The target is the bacterial 2-deoxyglucose-6-phosphate hydrolase YniC.

Target sequence: MDGLIIDSEPLWRKAEISVFNSMGFDFSDEMCIQTMGMRIDAVVEHWHNKFKWENPSIGEVVNNIQNQVIELVRNYGKPLEGVKETIDELIDNNIPIAIASSSSKKIINAVVDKLNLNDKFDVLHSAEDEHFGKPSPDVFLSTAKMLKMENNKCIVLEDSNFGMQAAINAGMKVIVVPEKGTLPNWTKKANLTLQSLEKFSINSLFEL

Starting binder sequence: LNLTYKEIDRHFNRLATLVEKGMFEELTPEDRKLYREIFAFLREYSRKKGEETPEYVDEIERKLEANE

Structure prediction before any mutation:
């Protein structure tokens, strides 16, 4: 979802800076870059280990940042290039589609509402209900069950190394769409790499 | 190890990301001790389910050991 469907990384950075600065810290973009790729709970834990504040709790800070992200998504959320066309092509070919995301259900719903995707997905699933997040396969395994599909008949689209590893660990094929203009070495383990969903083709899907 | 599954998952995500970014200076001795306990927990968790240890756990540990 984040970094694949919605350009949300700038919104997460803005929310992090806003919440940490409201706590009396001097938070910067450079500090956000140090934790880029972490889940928000791990980000807050990282800075709590350094600054050792007593109040509010880690959980409260996480919740405050997530509420800010929801508001920023509602106001400024934009789809990444090729997302709508990819979803429409999948639907036109009668392919069941789902969101399986590390983000909370509230954030998933805010994204789907903002991008007018409410009726496009057969399943919306958050890893918040799983014991372990990506690279654990559990979010994808649970999603396949909800779709009533065999694991080996599922294909995952992912933008992250941990997401790709989770798909492989689930016994699923994976198409990776890394950050535009990058070709990280970890993408070599994927079945297919695209620079953007603008390059997505249903024929590529059928050849996997 | 006196942590919930969510706390273990949170600490693992932080460790794995720092290792992936090559930011080994951010890991305190306390962090390294905690993460060894988490590795042991994740291996035991897999063993109790009759599953092999996930490859990503071994991969992270190897990178951490190479940069001690």
């Amino acid at each position: 979802m984040d970094g694949l469907i919605i350009d949300s990384e700038p919104l997460w950075r803005k929310a992090e800076i806003s919440v940490f600065n409201s706590m009396g810290f001097d938070f910067s973009d450079e500090m956000c870059i140090q934790t880029m790729g972490m889940r928000i709970d791990a980000v807050v834990e990282h800075w709590h280990n350094k600054f050792k504040w007593e109040n509010p709790s880690i959980g409260e800070v996480v919740n405050n940042i997530q509420n800010q992200v929801i508001e920023l998504v509602r106001n400024y959320g934009k789809p990444l290039e090729g997302v709508k066309e990819t979803i429409d092509e999948l639907i036109d070919n009668n392919i069941p589609i789902a969101i399986a995301s590390s983000s909370s259900k509230k954030i998933i719903n805010a994204v789907v509402d903002k991008l007018n995707l409410n009726d496009k997905f057969d399943v919306l699933h958050s890893a918040e209900d799983e014991h372990f997040g990506k690279p654990s396969p559990d979010v994808f395994l649970s999603t396949a069950k909800m779709l009533k599909m065999e694991n080996n008949k599922c294909i995952v689209l992912e933008d992250s190394n941990f997401g790709m590893q989770a798909a492989i660990n689930a016994g699923m094929k994976v198409i990776v769409v890394p950050e535009k203009g990058t070709l990280p070495n970890w993408t070599k383990k994927a079945n297919l790499t695209l620079q953007s969903l603008e390059k997505f083709s249903i024929n590529s899907l059928f050849e996997l | 190890l006196n942590l919930t599954y969510k706390e273990i998952d949170r600490h693992f995500n932080r460790l794995a990301t720092l290792v992936e970014k090559g930011m080994f200076e951010e890991l305190t001795p306390e962090d390294r001790k905690l993460y060894r306990e988490i590795f042991a927990f994740l291996r035991e968790y897999s063993r109790k389910k009759g599953e092999e240890t996930p490859e990503y756990v071994d991969e992270i540990e190897r990178k951490l050991e190479a940069n001690e």

All structures and binding outcomes described here come from computation, and none has been measured.

The first mutant of the binder carries Arg10Glu, Asp31Ile and Glu59Gln. Arg10, on the first helix, lies against target Asp41 and Ala42 and forms a salt bridge with Glu45; Asp31 and Glu59 only graze the target. The combination is predicted to be severely damaging, and no reliable complex emerges. Placing a carboxylate beside two acidic target residues may cause repulsion. The starting design remains the reference, the best design so far, on which each mutant is built and against which it is judged.

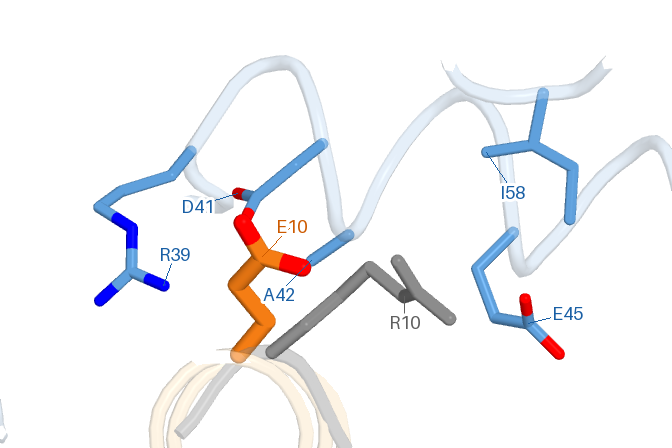
Arg10Glu overlaid on the reference pose near target Asp41, Ala42 and Glu45, with the old side chain gray, the new one orange and target residues blue. Dashes in these pictures mark polar contacts in a single prediction; the text follows the consensus of the predictions, so the two can differ.

Arg10Met, Thr17Val and Asp31Asn revisit two of those positions and alter Thr17, which rests on target Gly37 and Met38. The set is computed to be favorable and becomes the reference. Met10 gives up the salt bridge but covers the same residues, Val17 also reaches target Phe162, and Asn31 hydrogen-bonds to target Asn49. Added nonpolar contact and the new bond may both contribute.

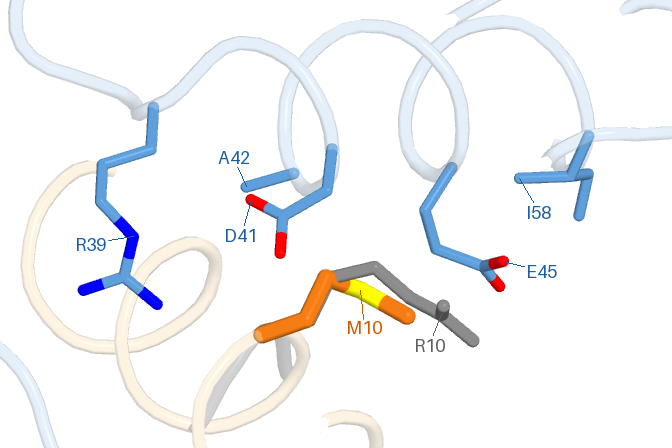
Arg10Met beside target Asp41, Ala42 and Glu45.

Next come Tyr5Phe, Ile8Val and Asn31Asp. Tyr5 leans on target His131 and Phe132, Ile8 skims Phe132, and Asn31 holds the bond to Asn49. These substitutions are predicted to diminish binding. Phe5 and Val8 keep their predecessors' contacts, but Asp31 loses the hydrogen bond, a plausible cause since aspartate lacks the amide's donor group.

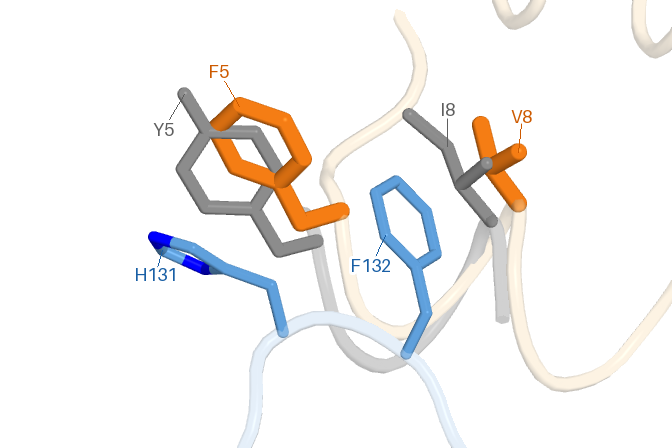
Tyr5Phe and Ile8Val beside target His131 and Phe132.

Met23Trp changes a loop residue touching target Gln34, while Phe41Leu and Tyr45Thr change second-helix rings that respectively brush and press against target Phe132. The result is computed to be highly unfavorable, with no credible binding mode. Stripping aromatic surface from around Phe132 could be responsible, as could the bulk of tryptophan.

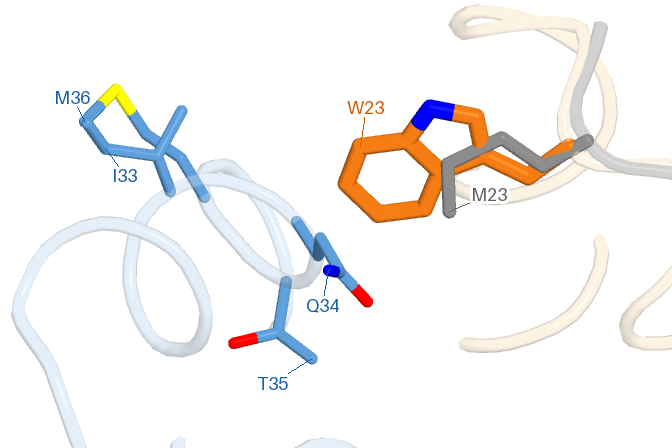
Met23Trp overlaid on the reference pose near target Gln34 and Met36.

His11Glu, Asn13His and Lys21Asn all fall on the first helix. His11 contacts target Glu45 and Lys21 contacts Met36, while Asn13 nestles against target Arg39 and Ala42, hydrogen-bonding to the Arg39 backbone. Binding is predicted to diminish sharply, and the binder's placement is uncertain. Glu11 may repel Glu45, and histidine may fit poorly into the asparagine's site.

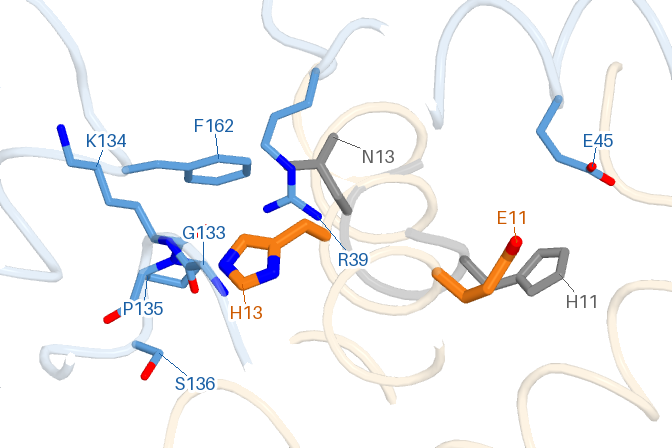
Asn13His and His11Glu overlaid on the reference pose near target Arg39, Glu45 and Phe162.

Leu42Phe enlarges a side chain that touches target Phe132, and Glu52Pro alters a loop residue with no persistent target contact. The pair is predicted to be advantageous and is carried into the new reference. Phe42 keeps the contact, and binder Phe41 now also settles against Phe132. A fuller aromatic cluster is a likely explanation, although Pro52, still away from the target, might help by stiffening its loop.

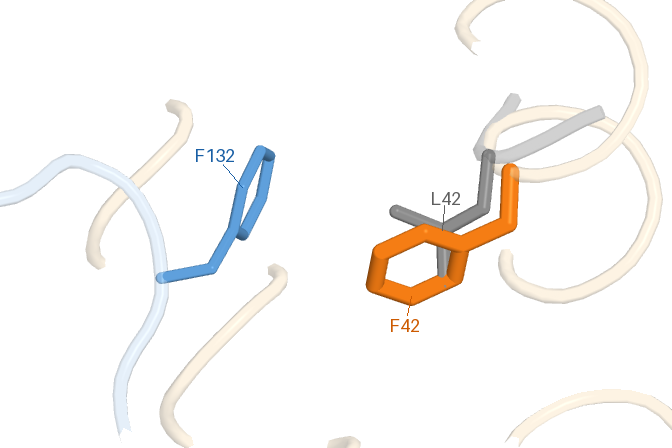
Leu42Phe beside target Phe132.

The next mutant combines Tyr5Pro, Phe12Tyr and Glu26Leu. Tyr5 lies on target His131 and Phe132, Phe12 has no lasting contact, and loop residue Glu26 touches target His46 and pairs with Lys50. This is computed to be strongly unfavorable, leaving no dependable pose. Proline removes the ring contact and may disturb the start of the helix.

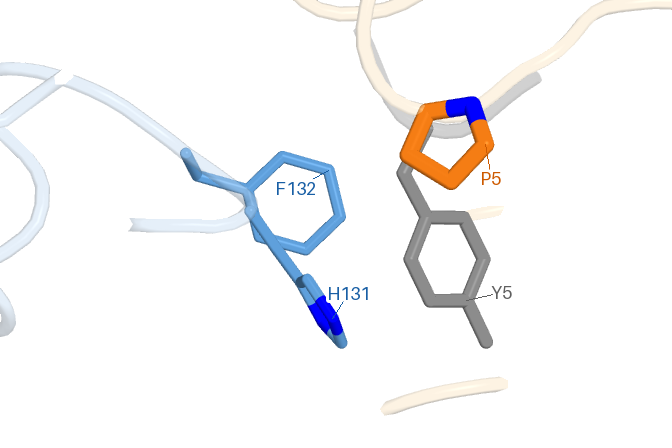
Tyr5Pro overlaid on the reference pose near target His131 and Phe132.

Met10Tyr, Lys21Asn and Glu26Lys affect the packing on target Asp41, Ala42 and Glu45, a hydrogen bond from Lys21 to the target's Ile33 backbone, and the salt bridge to Lys50. The predicted damage is severe, and no convincing complex forms. A rigid ring may not fit where methionine bends, Asn21 may fall short of the backbone, and Lys26 could repel Lys50.

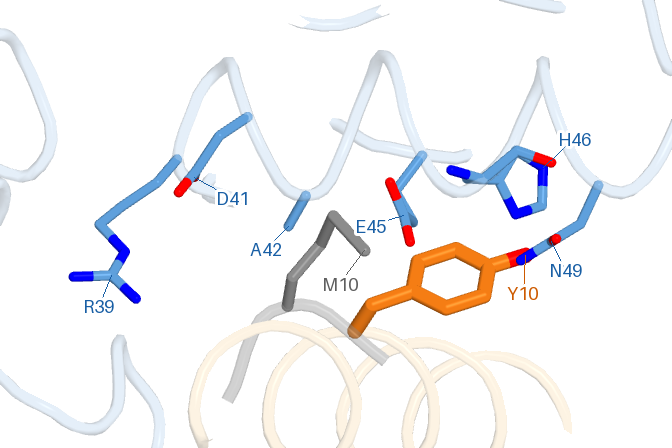
Met10Tyr beside target Asp41, Ala42 and Glu45.

Met10Val, Asn13Tyr and Glu26Leu replace the neighbors Met10 and Asn13, which both touch target Ala42, along with the partner of Lys50. Together they are predicted to diminish binding greatly, and the pose is unresolved. Valine has less reach than methionine, and tyrosine is probably too large to reproduce the Asn13 bond to the Arg39 backbone.

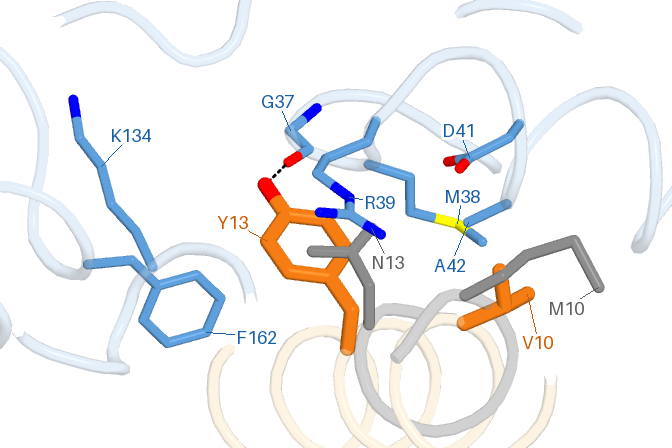
Asn13Tyr and Met10Val near target Arg39, Asp41 and Ala42.

Asp9Phe, Leu18Thr and Lys21Tyr follow. Asp9 forms a salt bridge with target Arg39, touches Phe132 and hydrogen-bonds to the Gly133 backbone; Leu18 covers target Met38, and Lys21 reaches the Ile33 backbone. The mutant is computed to be very unfavorable and has no trustworthy pose. Phenylalanine cannot make the polar interactions of the Asp9 side chain, which may be the largest loss.

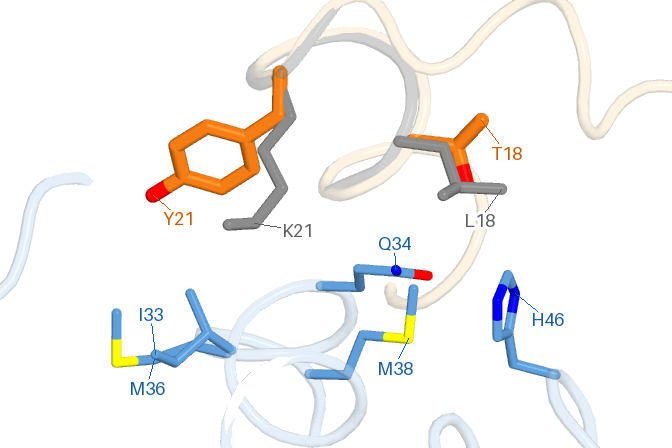
Lys21Tyr and Leu18Thr overlaid on the reference pose near target Ile33, Met36 and Met38.

Tyr5Pro and Glu26Leu return with Phe12 left intact, again replacing the residues that meet target His131 and Phe132, and His46 and Lys50. The pair is predicted to be heavily damaging, with no secure placement. Phe12Tyr is therefore not needed for such a loss, though this mutant cannot separate the other two.

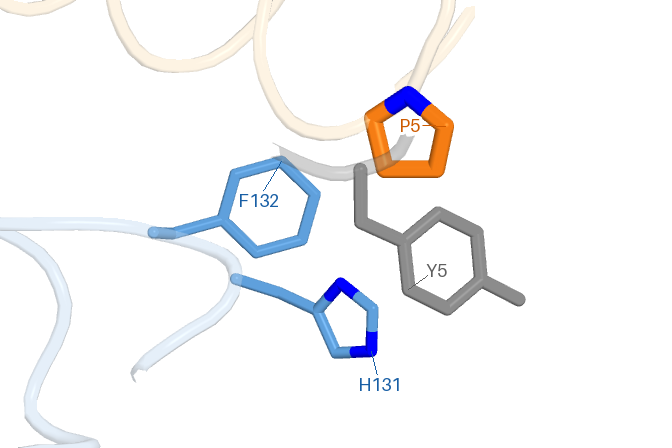
Tyr5Pro beside target His131 and Phe132.

Lys6Ala, Met23Phe and Tyr45Ala alter a lysine that hydrogen-bonds to the backbone of target Glu128 and Glu130, the methionine on Gln34, and the tyrosine on Phe132. Predicted binding diminishes steeply, and no clear pose survives. The two alanines probably leave adjoining parts of one target loop unsupported.

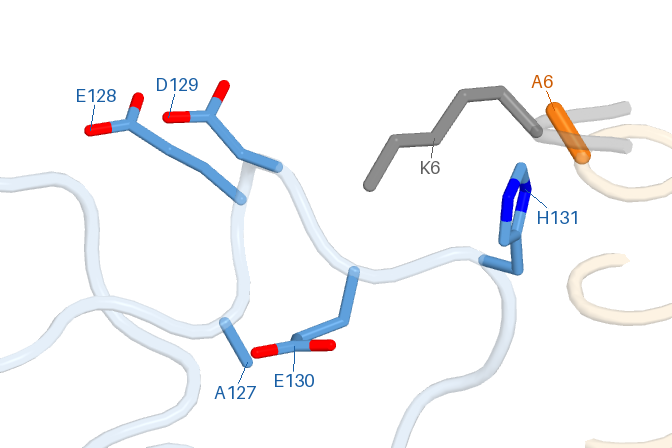
Lys6Ala near target Glu128 and Glu130.

Asn13Ser and Ala16Gly shorten the residue bonded to the target's Arg39 backbone and remove a methyl group resting on Phe162. Small as they are, the substitutions are computed to be highly unfavorable, and the complex is poorly defined. Serine may not span the gap, while glycine gives up packing and tends to loosen helices.

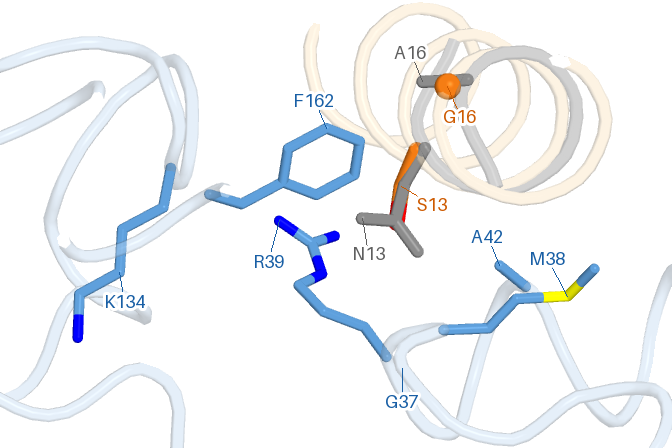
Asn13Ser and Ala16Gly near target Arg39 and Phe162.

Arg14Leu and Met23Gln replace an arginine that lies across target Met38 and hydrogen-bonds to His46, and the methionine against Gln34. They are predicted to be severely damaging, although a pose persists. Leu14 touches target Met38, Ala42, Glu45 and His46 without the hydrogen bond, and Gln23 scarcely reaches Gln34. Binder Asn13 and Glu26 also lose contacts, so broader packing at position 14 apparently cannot compensate.

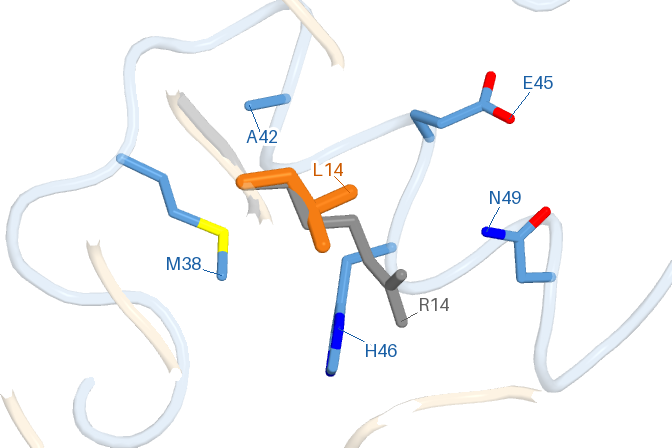
Arg14Leu among target Met38, Ala42, Glu45 and His46.

Asn13Gln, Arg14Gln and Glu26Trp change the polar partners of the target's Arg39 backbone, His46 and Lys50. This combination is predicted to diminish binding substantially. Yet Gln13 bonds to the backbone of target Gly37 and Arg39, Gln14 bonds to Glu45 and the Ala42 backbone, and Trp26 lies on His46. The His46 hydrogen bond, the Lys50 salt bridge, the His11 contact with Glu45 and the Asn31 bond to Asn49 all disappear, suggesting that the new bonds come at the expense of the wider fit.

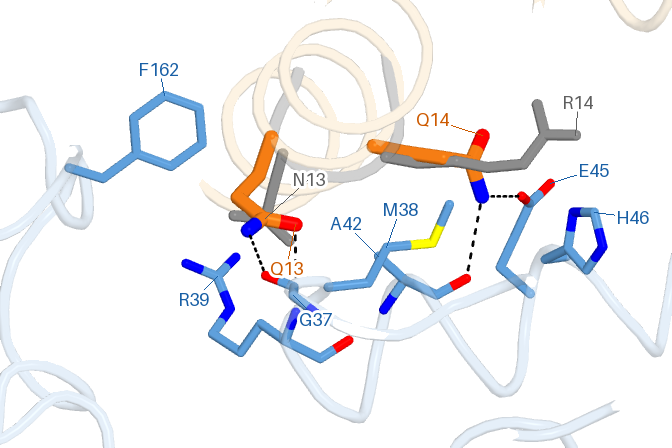
Asn13Gln and Arg14Gln near target Gly37, Arg39, Glu45 and His46.

Glu26Leu, Leu27Met and Leu64Phe replace the glutamate at target His46 and Lys50 and two leucines with no sustained target contact. The mutant is predicted to boost binding and becomes the reference. Leu26 now meets target Gln34 in place of binder Met23, and Arg14 gains a salt bridge to target Glu45. Met27 and Phe64 stay off the interface, so the contacts do not explain their part. The Lys50 salt bridge is evidently dispensable here, which casts suspicion on the substitutions that accompanied Glu26Leu earlier, notably Tyr5Pro.

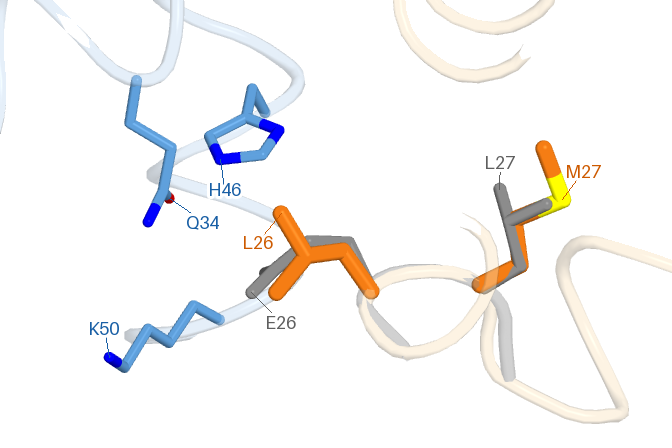
Glu26Leu and Leu27Met near target Gln34, His46 and Lys50.

Asp9Ser, Arg14Pro and Leu26His change the residues forming salt bridges with target Arg39 and Glu45, and the leucine on Gln34. The outcome is computed to be strongly unfavorable, without a reliable pose. Neither replacement at 9 or 14 can form an ion pair, and a mid-helix proline probably distorts the main binding surface.

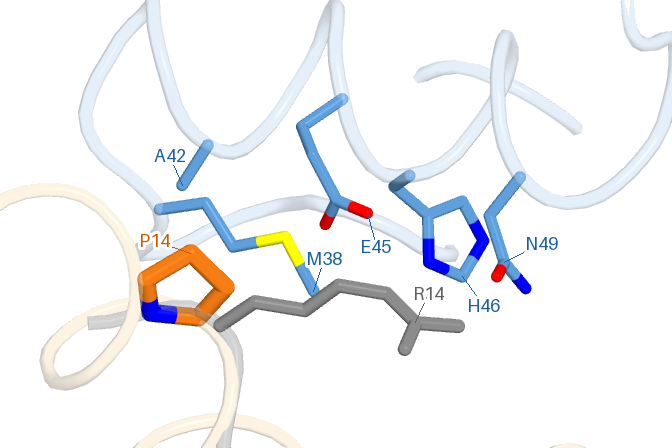
Arg14Pro overlaid on the reference pose near target Met38, Glu45 and His46.

The best design overall carries Arg10Met, Thr17Val, Glu26Leu, Leu27Met, Asp31Asn, Leu42Phe, Glu52Pro and Leu64Phe. It is predicted to bind far better than the starting design, with a confidently modelled interface.

Final binder sequence: LNLTYKEIDMHFNRLAVLVEKGMFELMTPENRKLYREIFAFFREYSRKKGEPTPEYVDEIERKFEANE

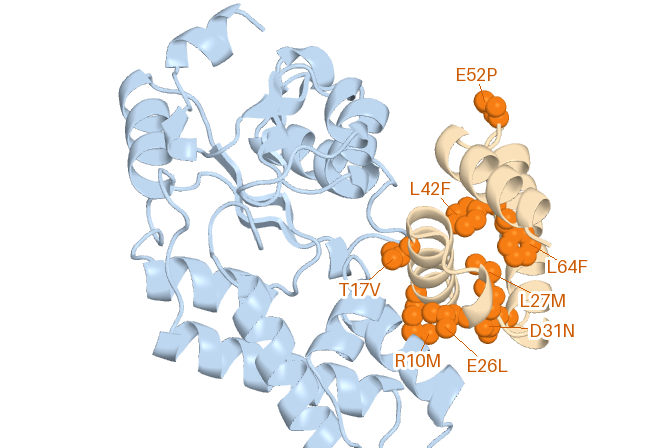
The final complex, with the target pale blue, the binder pale orange and side chains that differ from the start as orange spheres.

The predictions favor an intact first helix with well-placed polar groups: Asp9 for target Arg39 and Gly133, Asn13 for the Arg39 backbone, Arg14 for Glu45 and His46, and long lysines at 6 and 21 for backbone carbonyls. Nonpolar packing complements them, with flexible Met10 over target Asp41 and Glu45, small Ala16 and Val17 on Phe162, Leu18 on Met38 and Leu26 on Gln34. Aromatic binder residues at 41, 42 and 45 suit target Phe132, Tyr5 suits His131, and an amide at 31 suits Asn49.

Because substitutions came in groups, these individual preferences are inferences. The predictions argue against acidic residues at 10 or 11, proline or glycine in the first helix, resizing Asn13, and trimming the rings around target Phe132.